# Substitutions in a nanobody against cyanophage Pam3 gp18

The target is the cyanophage baseplate Pam3 plug gp18 domain-containing protein.

Target sequence: MRDIPLEPIPNQSLSVTIGDNRWDITVKWCGSVMAVDLKLNDLPILQGQRVVAGSDVIPYEHLQAAGNFFFITENDDLPYWEAFGDTQRMVYLTPEELANGIQP

Starting nanobody: QVQLVESGGGLVQPGGRLRLSCAASGFKSNVRYMQWYRQSPGTERELVAAILIPVDYTDYGDSVKGRFTISRDNAKTTVYLEMNSLKPEDTATYYCSAFYGDDRYWGRGTQVTVSS

All structures and binding effects here are computed predictions, not measurements.

## Y57N/R104F

In the starting binder, CDR2 Tyr57 rests against target Met1 and Ile72 and hydrogen-bonds to Arg89, while CDR3 Arg104 forms a salt bridge with target Asp76. The mutant is inferior by the score, so the start remains the working design. It has no reliable modeled pose, but losing the tyrosine's packing, the charge pair or both could be responsible.

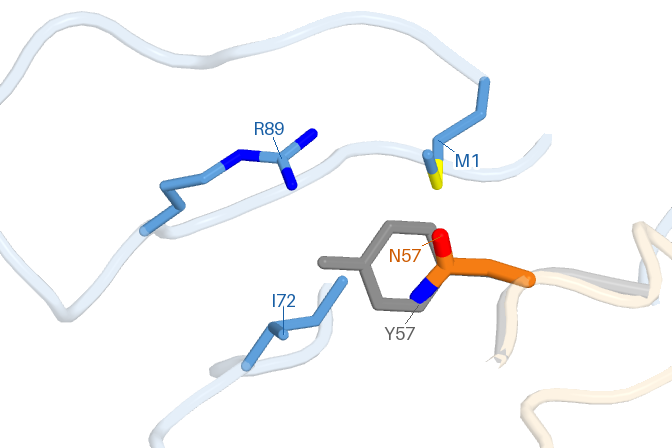
Y57N overlaid on the earlier pose near target Met1, Ile72 and Arg89, with the old side chain gray, the new one orange and target residues blue. Dashes in these pictures mark polar contacts in a single prediction; the description keeps to bonds found in a majority of the models.

## N30Q/Y100Q/D103E

CDR1 Asn30 hydrogen-bonds to the backbone of target Ala99 and lies against Gly101, Ile102 and Gln103. Binder Tyr100 and Asp103, in CDR3, make no lasting contact. Together the substitutions are predicted to improve binding, and all are kept.

Gln30 adds a hydrogen bond to the target's Gly101 backbone, while the new CDR3 residues stay unengaged. Binder Ala24 and Phe27 also meet target Pro104. The longer amide may reach the backbone more easily, though its effect is not isolated.

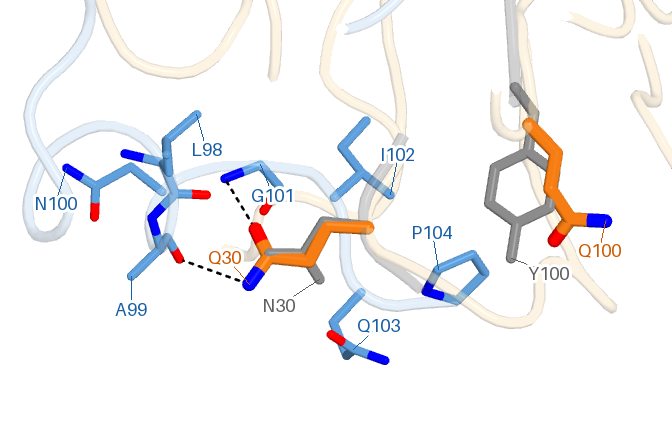
N30Q and Y100Q, with target Leu98 through Pro104.

## Q35L/L52R

CDR1 Gln35 hydrogen-bonds to target Asp76, and CDR2 Leu52 sits against target Phe70 and Leu93. This mutant is far inferior by the score and is dropped. It cannot be placed with confidence; plausible costs are a lost polar partner and a charge pushed into a hydrophobic patch.

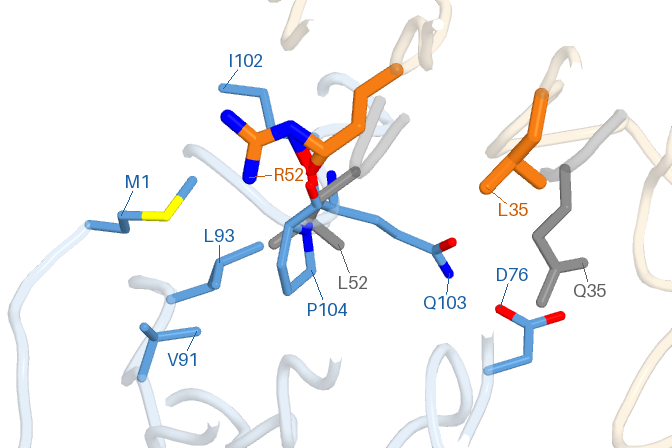
Q35L/L52R, with target residues including Asp76, Val91 and Leu93.

## D59T

CDR2 Asp59 only grazes target Thr73, Glu74 and Asn75. Predicted binding is essentially unchanged, and aspartate stays. Threonine just brushes target Ile72, suggesting that neither side chain contributes much in this setting.

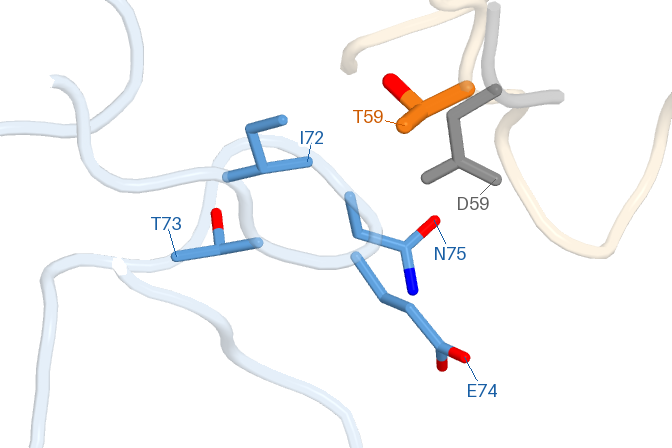
D59T beside target Ile72 through Asn75.

## Y33R/F99N/D102G

CDR1 Tyr33 touches target Gly54. In CDR3, Phe99 covers target Val52, Gly54 and Ser55, and Asp102 skims target Gln49 and Ser55. The mutant is about level by the score and is not adopted.

Arg33 gains a salt bridge to target Asp76, but Asn99 touches only Gly54, and contacts with target Pro104 and Asn100 are lost elsewhere. Gains and losses may cancel.

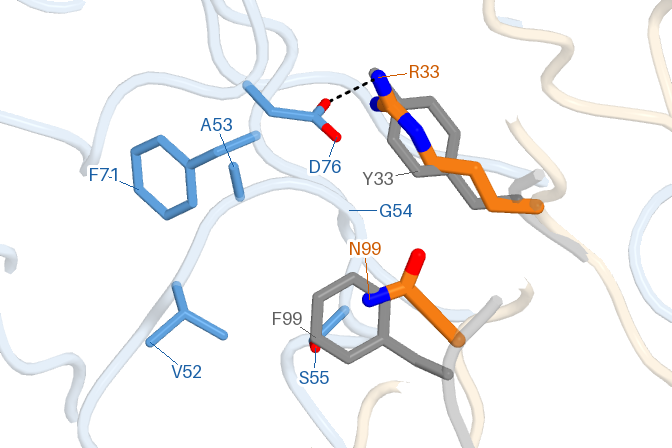
Y33R and F99N, with target Val52 through Ser55, Phe71 and Asp76.

## V31W/R32K/Y33W

In CDR1, Val31 pairs backbone to backbone with target Ile102, and Tyr33 touches target Gly54. Between them, Arg32 forms a salt bridge with target Asp56, lies along Phe70 and Leu98, and hydrogen-bonds to Gln64 and the Leu98 backbone. The combination is predicted to impair binding severely and is discarded.

No dependable pose emerges. Lysine probably cannot reproduce arginine's network, and two tryptophans may crowd the loop.

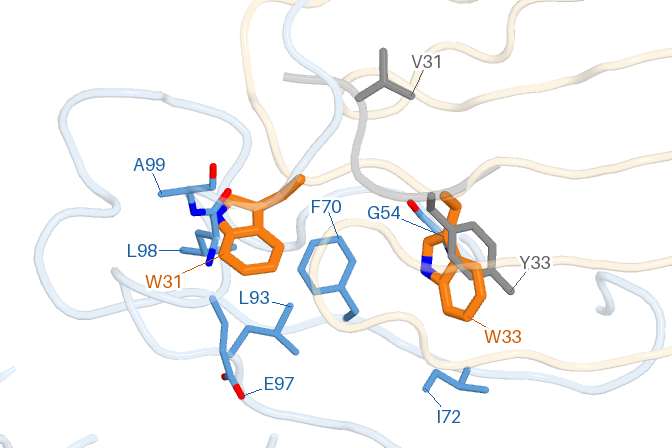
V31W and Y33W overlaid on the earlier pose, with target residues including Gly54, Phe70 and Leu98.

## K28P

CDR1 Lys28 has no persistent contact with the target. The mutant is superior by the score and becomes the working design. Proline makes no steady contact either, so contacts do not explain the gain. Its ring may hold the loop in a suitable shape.

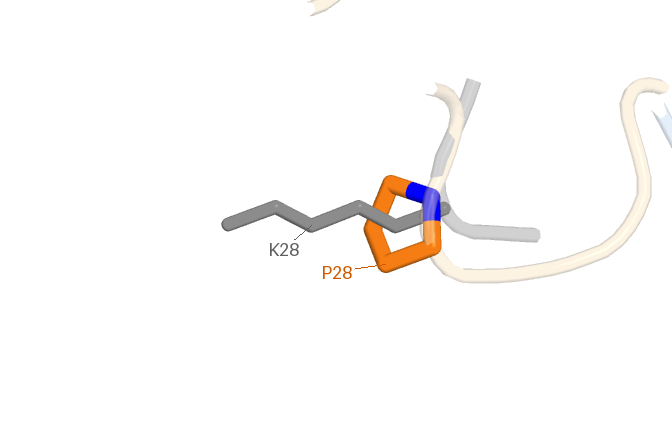
K28P, with no target residue near enough to draw.

## Q30N/R32Y

Binder Gln30 hydrogen-bonds to the target's Gly101 backbone, while binder Arg32 now pairs with both target Asp56 and Glu61, alongside its other contacts. Predicted binding is impaired, so both residues stay.

Asn30 bonds to the target's Leu98 backbone instead. Tyr32 still meets target Phe70, Leu98 and Gln64 but cannot form salt bridges. The missing charge is a likely cost, though the shorter amide may share the blame.

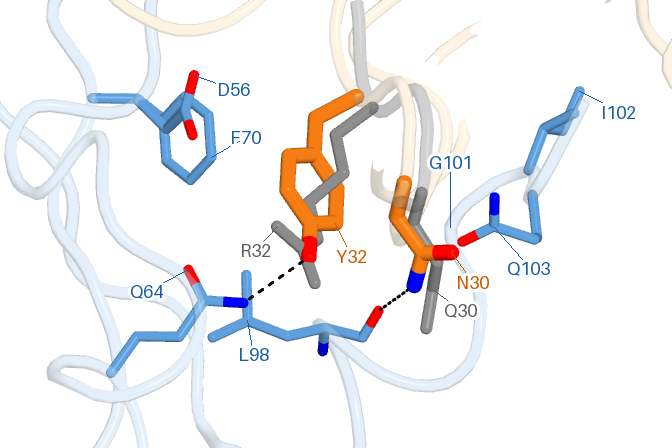
Q30N/R32Y, with target residues including Asp56, Gln64, Phe70 and Leu98.

## Y57L/D102Y

Binder Tyr57 contacts target Met1 and Ile72, while CDR3 Asp102 hydrogen-bonds to target Gln49 and touches Pro59. By the score the mutant is far inferior, and it is set aside. Its pose is uncertain. Leucine may fit the tyrosine's site poorly, or the bulky new CDR3 ring may disrupt a polar contact.

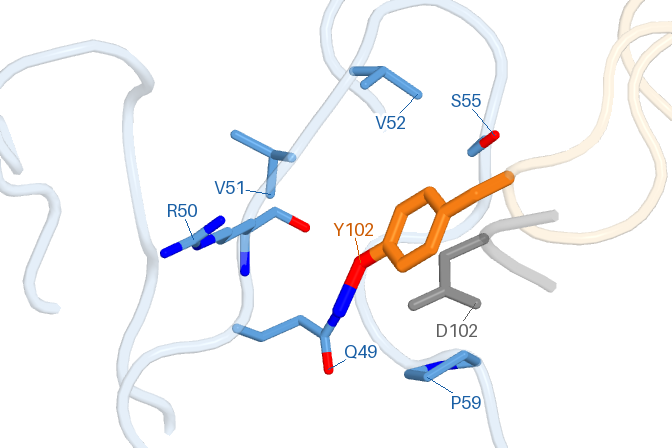
D102Y near target Gln49 through Val52, Ser55 and Pro59.

## F27M/Y33A/Y57M

CDR1 Phe27 touches target Pro104, binder Tyr33 meets target Gly54 and hydrogen-bonds to Asp76, and binder Tyr57 contacts target Met1 and Ile72. Replacing all three is predicted to impair binding greatly, so the working design stands. No trustworthy pose is available, but removing three rings probably sacrifices packing across both loops.

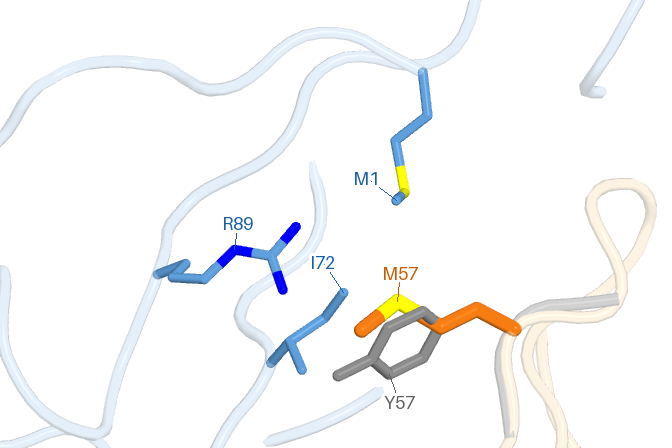
Y57M overlaid on the earlier pose near target Met1, Ile72 and Arg89.

## I53L

CDR2 Ile53 lies against target Gly101 and Ile102. The score hardly moves, and isoleucine is retained. Leucine keeps only the Ile102 contact, suggesting that this hydrophobic pairing tolerates different branching.

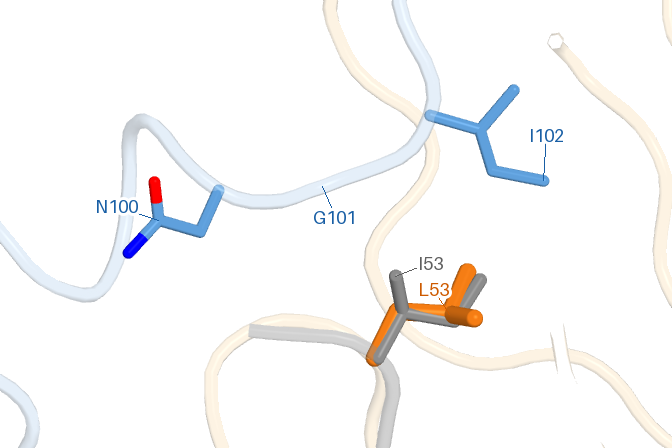
I53L beside target Asn100, Gly101 and Ile102.

## V55A

CDR2 Val55 nestles against target Met1 and Glu97. Alanine is far inferior by the score and is not kept. The mutant has no reliable pose, but because this substitution stands alone, it suggests that valine's two extra methyl groups matter for packing or loop shape.

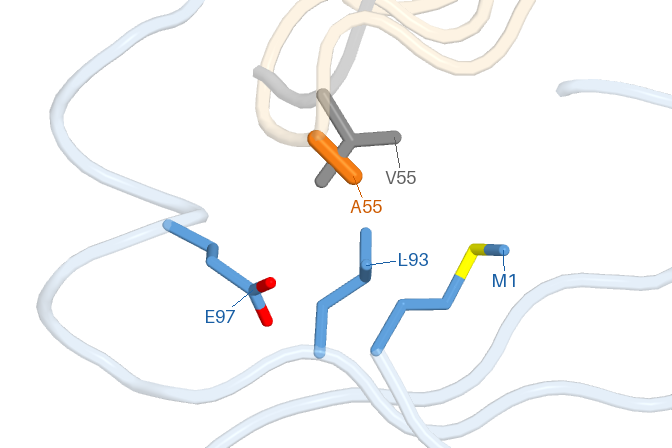
V55A with target Met1, Leu93 and Glu97.

## A50V

CDR2 Ala50 makes only glancing contact with target Asp76. Predicted binding stays about the same, and alanine remains. Valine is similarly marginal there, so the added bulk seems to offer little.

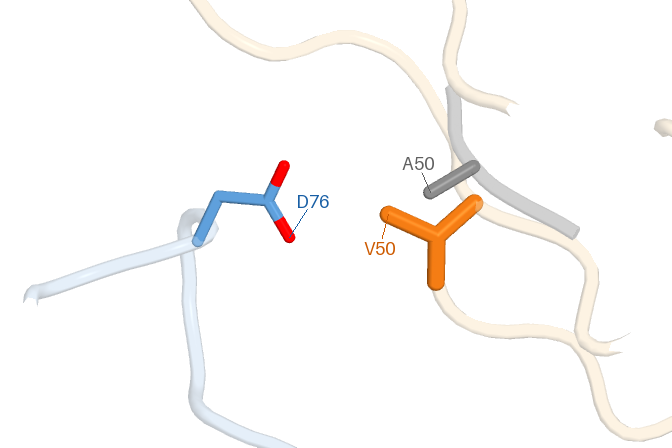
A50V near target Asp76.

## R104S

In the working design, CDR3 Arg104 scarcely reaches target Asp76. Serine is predicted to impair binding and is rejected. It has no stable contact, and binder Asp102 loses its hydrogen bond to target Gln49. Packing against target Pro104 also disappears. Arginine may attract the acidic Asp76 even without close contact, or help position CDR3.

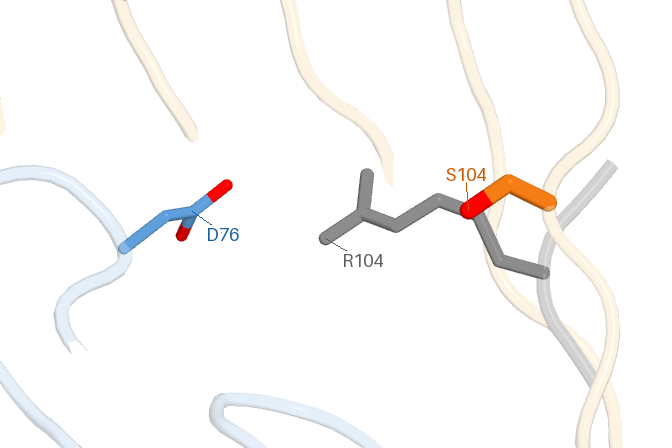
R104S with target Asp76.

## Y57E/F99N

Binder Tyr57 rests on target Met1 and Ile72, and binder Phe99 covers target Val52, Gly54 and Ser55. This mutant is far superior by the score, and both substitutions are carried forward.

Glu57 keeps the contact with target Ile72 and forms a salt bridge to Arg89, which asparagine, leucine and methionine could not supply. Asn99 hydrogen-bonds to target Ser55 and the Ala53 backbone, bonds it lacks in Y33R/F99N/D102G. Better polar matching probably explains the gain, but neither substitution is tested alone.

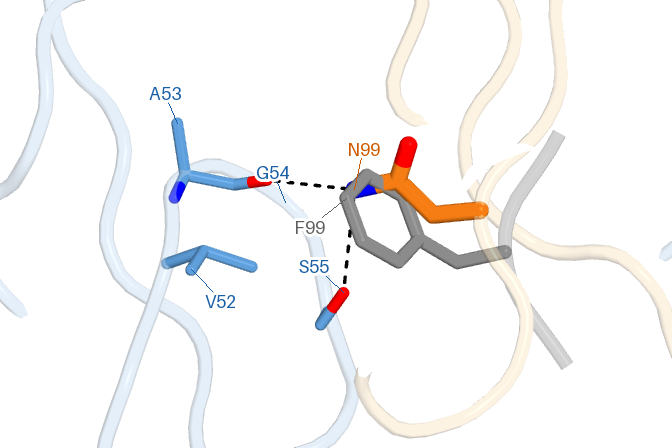
F99N beside target Val52 through Ser55.

## Y33W/D59L

Binder Tyr33 lies over target Ala53 and Gly54 and hydrogen-bonds to Asp76, while binder Asp59 now bonds to the target's Asn75 backbone. The pair is inferior by the score and is not adopted.

Trp33 touches target Gly54 and Ile72, and Leu59 makes only faint contacts. Both hydrogen bonds vanish, and the added hydrophobic surface apparently fails to compensate.

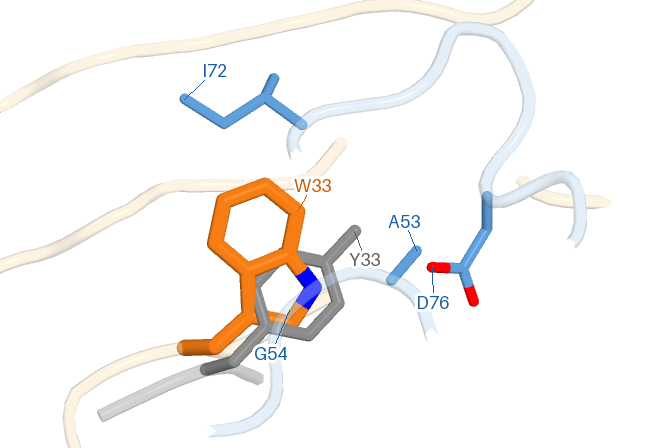
Y33W with target Ala53, Gly54, Ile72 and Asp76.

## K28P/N30Q/Y57E/F99N/Y100Q/D103E

The best design overall carries these six substitutions. It is far superior to the start by the score, and its interface is modeled with confidence.

Final nanobody: QVQLVESGGGLVQPGGRLRLSCAASGFPSQVRYMQWYRQSPGTERELVAAILIPVDETDYGDSVKGRFTISRDNAKTTVYLEMNSLKPEDTATYYCSANQGDERYWGRGTQVTVSS

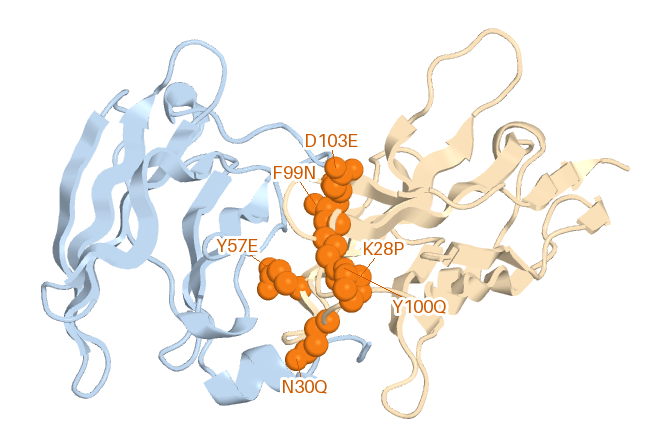
The whole final complex, with the target pale blue, the binder pale orange and the substituted side chains as orange spheres.

## What this target wants from a binder

In CDR1, the predictions favor Gln30 and the Val31 backbone bonding to the target's C-terminal backbone, with proline nearby at 28. Binder Arg32 suits the acidic target residues Asp56 and Glu61. Target Asp76 appears to prefer polar or positive partners, supplied by binder Tyr33, framework Tyr37 and Arg104.

In CDR2, they favor hydrophobic side chains at 52 through 55, facing target Phe70, Ile72, Leu93 and Ile102. The largest predicted gain combines binder Glu57, opposite target Arg89, with binder Asn99, opposite target Ala53 and Ser55.

The clearest changes to avoid in the binder are V55A and R104S, each tested alone. Evidence from combined substitutions also argues, less firmly, against arginine at 52, tryptophan at 33 and replacing Arg32.